# An antibody Fv against a secreted actinomycete protein

A tyrosine in a target loop, met by two heavy-chain loops at once, is the most distinctive residue of this site. The target is a secreted protein from Actinomycetes, and the binder is an antibody Fv, numbered sequentially along each chain. All structures and effects on binding come from computational prediction, not laboratory measurement.

Target sequence: MRRRRWSAGLSVKRTVTWLAVMVAATATSMAVTAGPSFAYPTTAEATSSAGYGYFNGETQILAIHDSHKDGYGVGIIYYRYDLAHTGPYYAWNREGNGTTTYLYLNMPSGTEIKIYACPEQGGLIIENKCGARVFASVPI

Starting design: VH: EVQLQQSGAELVKPGASVKLSCTASGFTDDDDIIHWVKQRPEQGLEWIGRIFPVSGRTRYDPKFQGKATITADTSSNSAYLQVSSLTSEDTAVYYCAREEGDPKPTYYWGQGTSVTVSS VL: DIQMTQTTSSLSASLGDRVTISCRASQDIKKYLNWYQQKPDGTVKLLIYYASKLESGVPSRFSGSGSGTDYSLTISNLEQEDVATYFCQQDYSFPATFGGGTKLEIK

Predicted structure:
């Protein structure tokens, strides 16, 4: 069972779940067509045996860090939900253990990304060894 | 293979609204997407918009802003298209399509719902 | 909006033939092009995505090619079940627009 991390603003429950729930009409036009939108965290880290991808929604930078020594690089598979063609898109770090590669994605505010980190060898992402997917958002 | 079931044909009067449904086997992932497409014989296919059913987030072709409203209800595994202020231009077959896919998007289409606007 | 043009609206061919259906975009769409098959009963199915990649379960007699603004769908060894209307669609930018369709009949 997958648990979503959104403020418990499922409704106008008395819990502090009011949770930001209805300023949407002032902050985002999308709240008109749906109930309170949920938000993914503005940062997220996708991990694999070879390293990780770290997305910072404030900067829209994807950091790709190689953390192993056995000759594998780290690849990132990502999906952008601000685009008509959502993915897959690919990025790599092949600079060796302990290095980080940065990619600026230039995503509009209020949009989302899904990310996997995977081992990479010879330019080929090893997709059956990817870690768990993570989601992140660009803040409004 | 994923199947989408769309609601039955509608015969409606100008000026009314209609709400069409599209039921899936389940919306279990945040990245499940339902698209709506309009088909008129002489106008071809037009993309109306899409929804992420779990979040409720939508996007529309500007031509359909205010005309079409897309919603979803995960408890009934359904997405909906409401078309308002109906005119003869709204007579069409309306399709829903599910975009699903890791690592690639795959589209599965419903059977279509015929809407006839008759004065 | 990106306009998608299929100049051939209908096409008639014989069983076993090889047919090619063309699609042109009003600007470079970077191979973000899909092909759909709509059977006479209204059933729609994805055939090709990213200009040339075959969707799972689609027979290998279907193929796609093209880049930039010019794309094509080829059906080799035409079968009776291929009677359909074929649509291209760009998903390079919103809104994801469709071509006008090419109706294929077998004589």
């Amino acid at each position: 069972m997958r648990r979503r991390r959104w403020s418990a603003g499922l409704s106008v429950k008395r819990t502090v779940t009011w949770l930001a729930v209805m300023v949407a009409a002032t902050a985002t036009s999308m709240a008109v067509t749906a109930g309170p939108s949920f938000a993914y965290p503005t940062t997220a880290e996708a991990t694999s045996s070879a390293g990780y991808g770290y997305f910072n929604g404030e900067t829209q930078i994807l950091a790709i860090h190689d953390s192993h020594k056995d000759g594998y690089g780290v690849g990132i598979i990502y999906y952008r939900y601000d685009l008509a063609h959502t993915g897959p898109y690919y990025a790599w770090n092949r600079e060796g253990n302990g290095t980080t590669t940065y990619l600026y994605l230039n995503m509009p505010s209020g949009t989302e990304i899904k990310i996997y980190a995977c081992p990479e060898q010879g330019g080929l992402i090893i997709e059956n060894k990817c870690g768990a997917r993570v989601f992140a958002s660009v803040p409004i | 293979e994923v199947q989408l079931q769309q609601s039955g044909a509608e015969l409606v009067k100008p000026g009314a609204s209609v709400k069409l449904s599209c039921t899936a086997s389940g919306f279990t992932d945040d990245d499940d997407i339902i698209h709506w497409v309009k088909q008129r014989p002489e106008q071809g296919l037009e993309w109306i918009g899409r929804i992420f059913p779990v979040s409720g987030r939508t996007r529309y072709d500007p031509k359909f802003q205010g005309k079409a409203t897309i919603t979803a209800d995960t408890s009934s595994n359904s997405a909906y298209l409401q078309v308002s202020s109906l005119t003869s231009e709204d007579t069409a077959v309306y399709y829903c399509a599910r975009e699903e896919g890791d690592p690639k998007p795959t589209y599965y289409w419903g059977q279509g719902t015929s809407v006839t606007v008759s004065s | 909006d990106i306009q998608m043009t299929q100049t051939t609206s209908s096409l008639s061919a014989s069983l076993g033939d090889r047919v090619t259906i063309s699609c042109r975009a009003s600007q470079d769409i970077k191979k973000y092009l899909n092909w759909y098959q709509q059977k006479p009963d209204g059933t729609v199915k994805l055939l090709i995505y990213y200009a040339s990649k075959l969707e799972s379960g689609v027979p290998s007699r279907f193929s796609g090619s093209g880049s930039g603004t010019d794309y094509s769908l080829t059906i080799s060894n035409l079968e009776q079940e291929d009677v359909a209307t074929y649509f291209c669609q760009q998903d390079y930018s919103f809104p994801a627009t469709f071509g006008g369709g090419t109706k294929l009949e077998i004589k």

In the starting design, that tyrosine, Tyr81, lies against heavy-chain Asp31, Ile33 and Phe52. Heavy-chain aspartates pair with target Lys114 and Arg133, while the light chain covers target Leu83 to His85. Each variant is built on and compared with the baseline, the best design so far.

## CDR-H2 and the third loops

The first variant combines heavy-chain S55G and R57Y with light-chain F94I and is predicted to be far less sticky toward the target. In the baseline, Ser55 rests on target Phe38, Arg57 forms a salt bridge with Glu112, and Phe94 covers Leu83 and Ala84. The variant cannot be placed reliably, so its contacts offer no explanation.

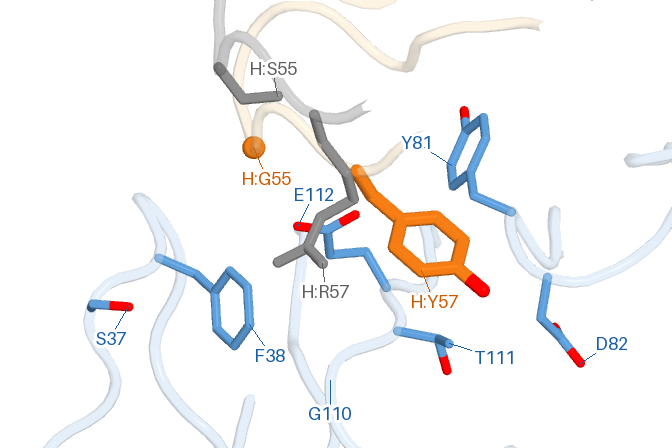
Heavy-chain R57Y and S55G near target Phe38, Tyr81 and Glu112, with old side chains gray, new ones orange and target residues blue. Each close-up shows one of several predicted models, with close polar atoms joined by dashes; the text counts only contacts that most of the models share.

The variant with heavy-chain R50M and P103Q performs worse than the baseline in the prediction. In a different pose, Met50 lies against target Tyr81 but lacks the arginine's hydrogen bond to its backbone. Gln103 keeps a backbone bond to target Tyr79 and adds packing against Ile77 and Cys130, apparently without compensating.

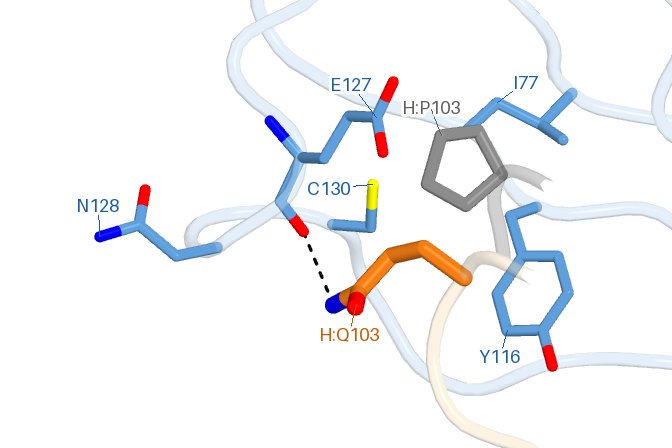
Heavy-chain P103Q near target Ile77, Glu127 and Cys130, with the old binder laid onto the new pose.

Relative to the baseline, heavy-chain R57G with light-chain D91W is expected to bind worse. Gly57 gives up the salt bridge to target Glu112. Trp91 keeps the backbone-to-backbone bond with target His85 but loses the aspartate's additional hydrogen bond and packing there. The pose shifts, and either loss could contribute.

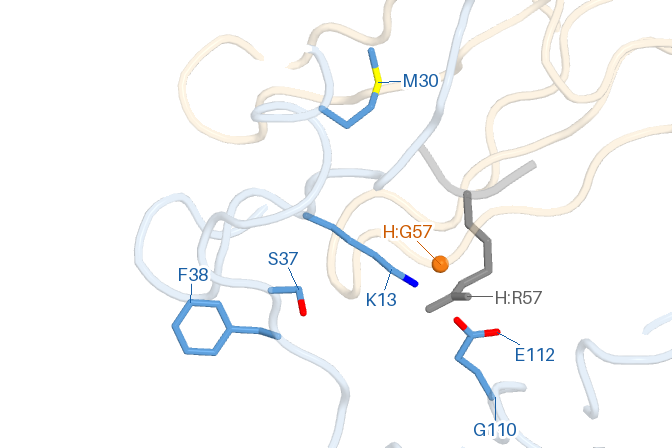
Heavy-chain R57G near target Phe38 and Glu112.

With heavy-chain R57W and light-chain S93Y in place, modelled engagement of the target is far worse. Tryptophan cannot replace the charge that Arg57 offers target Glu112, whereas Ser93 only grazes Ala84. No dependable pose emerges, so the cause remains uncertain. The starting design is still the baseline.

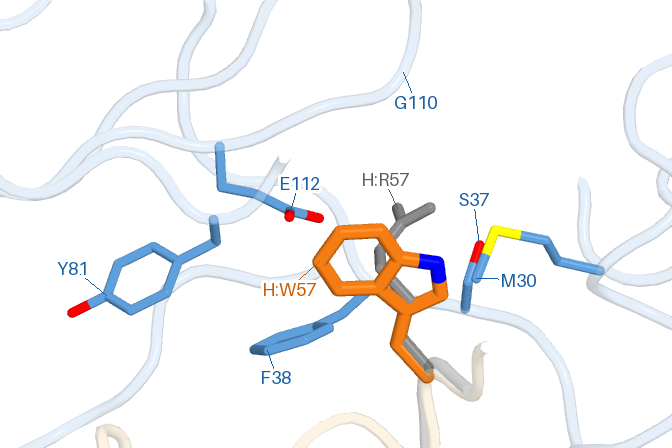
Heavy-chain R57W near target Phe38, Tyr81 and Glu112, with the variant laid onto the earlier pose.

The binder carrying heavy-chain P103I and light-chain A96W shows a large gain in predicted affinity. Ile103 retains the backbone bond to target Tyr79 and adds packing against Ile77, Glu127 and Cys130. The pose shifts, and heavy-chain Asp102 also gains a backbone bond to Tyr79. Trp96 just brushes target Ala84, where alanine has no lasting contact. A branched, nonpolar side chain plausibly suits the patch around Ile77, although neither edit is tested alone. Both are carried forward.

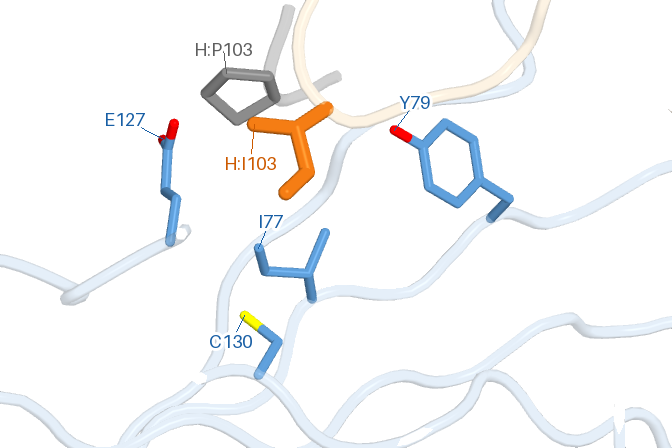
Heavy-chain P103I beside target Ile77, Tyr79, Glu127 and Cys130.

## The heavy-chain loops around target Tyr81

Combining heavy-chain D29G and R50I with light-chain D91S seems to hurt predicted binding greatly. In the new baseline, Arg50 hydrogen-bonds to the backbone of target Tyr81, Leu83 and Ala84; isoleucine has no side-chain donor and makes no steady contact. Gly29 loses the salt bridge to target Arg133, and Ser91 scarcely reaches His85. The pose shifts and other polar contacts disappear, so the damage may be shared.

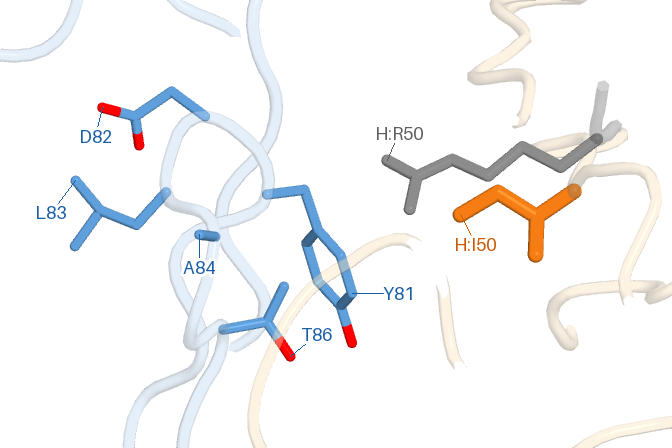
Heavy-chain R50I near target Tyr81, Leu83, Ala84 and Thr86.

Heavy-chain F52N, S55W and R57E render the modelled binder far less sticky. Asn52 abandons the ring's packing against target Tyr40, Tyr81 and Glu112. Trp55 trades a hydrogen bond to Glu112 for bonding and packing with Tyr40. Glu57 puts a negative charge beside Glu112, probably turning attraction into repulsion.

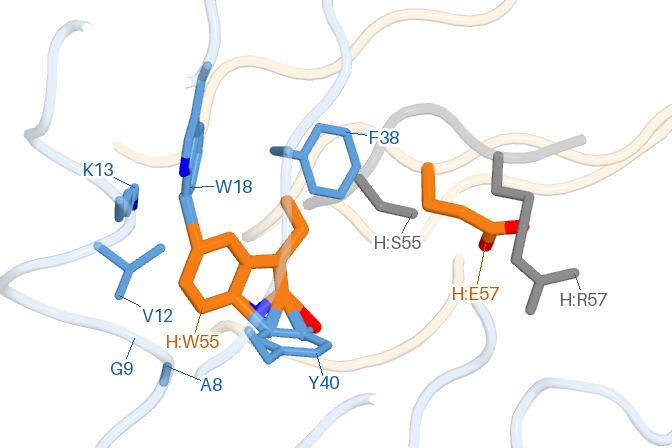
Heavy-chain S55W and R57E with target Phe38 and Tyr40.

The variant with heavy-chain D31E, I33Q and G101M performs far worse than the baseline in the computation. Glu31 keeps the salt bridges to target Lys114 and Arg133, while Gln33 exchanges packing on Tyr81 for a hydrogen bond to Thr86. Met101 adds contact with target Tyr79, Tyr81 and Thr86. The pose shifts and CDR-H2 loses contacts, suggesting that the longer side chains together disturb the fit.

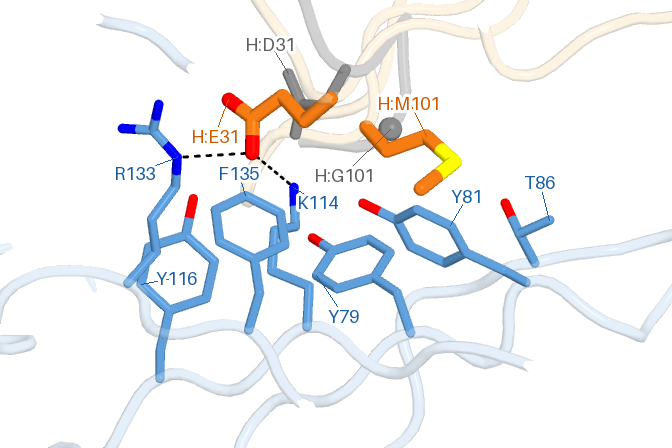
Heavy-chain D31E and G101M among target Tyr79, Tyr81, Lys114 and Arg133.

Relative to the baseline, the variant with heavy-chain I34Y, F52Y and G101L is predicted to bind better. Tyr52 stays against target Tyr81 and Glu112 and now hydrogen-bonds to Tyr40. Leu101 keeps glycine's backbone bond to target Lys114 and adds packing against Tyr79, Tyr81 and Thr86. Methionine reaches the same residues in the preceding variant, so filling this space does not guarantee a gain. Heavy-chain position 34 has no steady target contact before or after. All three edits join the baseline.

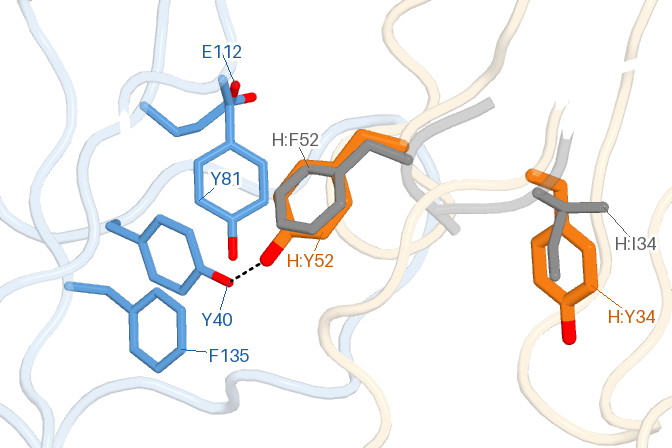
Heavy-chain F52Y and I34Y with target Tyr40, Tyr81, Glu112 and Phe135.

## CDR-H3, CDR-H1 and the light-chain edge

With heavy-chain I103R and light-chain Y32V and D91S in place, predicted engagement is worse than the baseline's. Arg103 bonds to the backbone of target Glu127 but leaves Ile77. Val32 still touches target His85, while Ser91 keeps only the backbone bond to it. The pose shifts, and poorer packing at either patch may explain the decline.

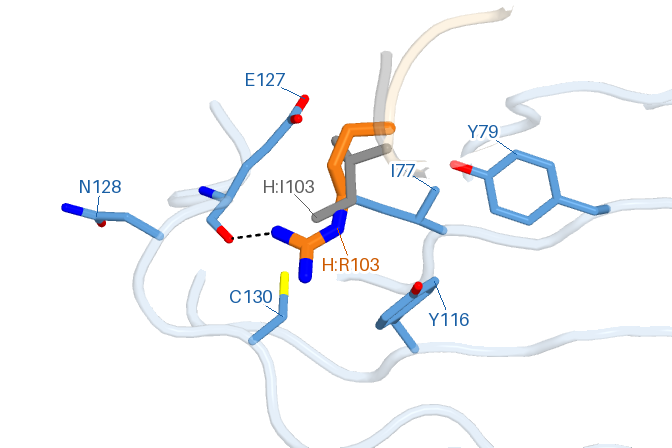
Heavy-chain I103R near target Ile77, Tyr116 and Glu127, with the old binder laid onto the new pose.

The binder carrying heavy-chain D30L and E99K shows a large loss of computed affinity. Contacts at the edited positions do not explain it: position 30 has no steady partner in either design, and Lys99 bonds to target Thr86 as glutamate does. However, heavy-chain Asp31 loses its bonds to target Tyr81, Lys114 and Arg133, and Lys114 pairs instead with heavy-chain Asp29 and Asp32. The altered charge may reorganize this acidic loop.

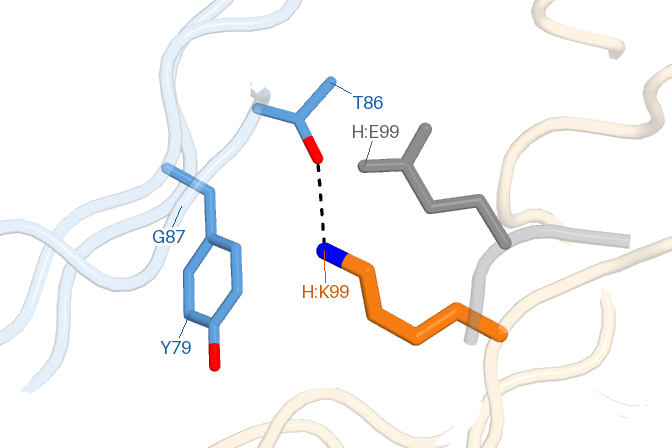
Heavy-chain E99K near target Tyr79, Thr86 and Gly87.

Heavy-chain D29S with light-chain S93G seems to leave predicted binding about the same. Ser29 lets go of target Arg133, but heavy-chain Asp30 takes over the salt bridge, which may offset the loss. Gly93, like serine, only skims target Ala84. Neither edit is kept.

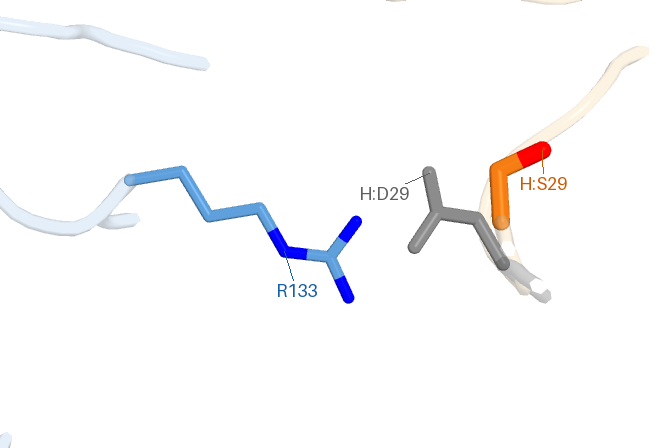
Heavy-chain D29S with target Arg133.

Heavy-chain L101S and light-chain W96L render the binder less sticky in the prediction. Ser101 still touches target Tyr79 and Tyr81 but no longer reaches Thr86. Leu96 rests against target Ala84 without tryptophan's hydrogen bond to its backbone. Heavy-chain Arg50 also loses its bond to Thr86 while gaining one to Ala84, so a looser fit around this target loop is plausible.

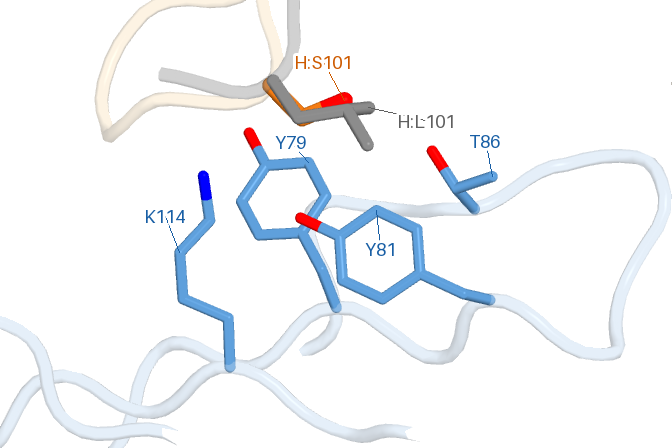
Heavy-chain L101S among target Tyr79, Tyr81, Thr86 and Lys114.

The variant with heavy-chain D29Q and D102Y and light-chain D91L is predicted to perform worse than the baseline. Gln29 replaces the salt bridge to target Arg133 with a hydrogen bond, and heavy-chain Asp30 again steps in. Tyr102 loses the bonds to target Tyr79 and Tyr116, while Leu91 keeps packing and backbone bonding with His85 but lacks the aspartate's extra hydrogen bond. These uncompensated losses are the likelier causes.

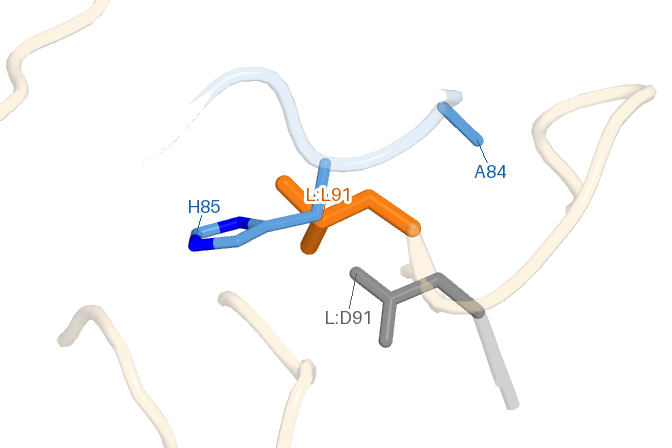
Light-chain D91L beside target Ala84 and His85.

## The whole interface

The best design carries heavy-chain I34Y, F52Y, G101L and P103I with light-chain A96W. It is predicted to bind far better than the starting design, with a confidently modelled interface.

Final design: VH: EVQLQQSGAELVKPGASVKLSCTASGFTDDDDIYHWVKQRPEQGLEWIGRIYPVSGRTRYDPKFQGKATITADTSSNSAYLQVSSLTSEDTAVYYCAREELDIKPTYYWGQGTSVTVSS VL: DIQMTQTTSSLSASLGDRVTISCRASQDIKKYLNWYQQKPDGTVKLLIYYASKLESGVPSRFSGSGSGTDYSLTISNLEQEDVATYFCQQDYSFPWTFGGGTKLEIK

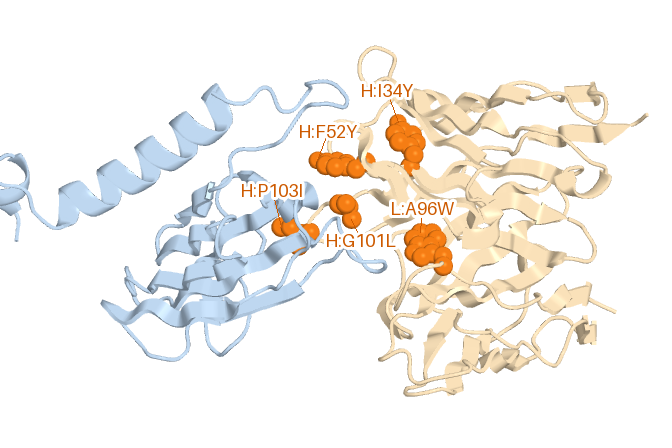
The final complex, with the target pale blue, the binder pale orange and side chains that differ from the start as orange spheres.

The predictions favor a binder that surrounds target Tyr81 with nonpolar and aromatic side chains: heavy-chain Ile33, Tyr52 and Leu101. They also favor isoleucine at heavy-chain 103 against target Ile77, together with tryptophan at light-chain 96 beside Ala84. Because edits always come in groups, these individual preferences are inferences.

Around that core, the favored pattern is polar and complementary. Heavy-chain Asp31 faces target Lys114 and Arg133, heavy-chain Arg57 faces Glu112, and heavy-chain Arg50 donates hydrogen bonds to the Tyr81 loop. Acidic hydrogen-bond acceptors at heavy-chain 99 and 102 and light-chain 91 meet target Thr86, Tyr116 and His85, respectively.

The predictions disfavor variants that replace either arginine or light-chain Asp91, reverse the charge at heavy-chain 57 or 99, or put a polar side chain at heavy-chain 101 or 103. Heavy-chain 29 appears more forgiving when a neighboring aspartate can take its place.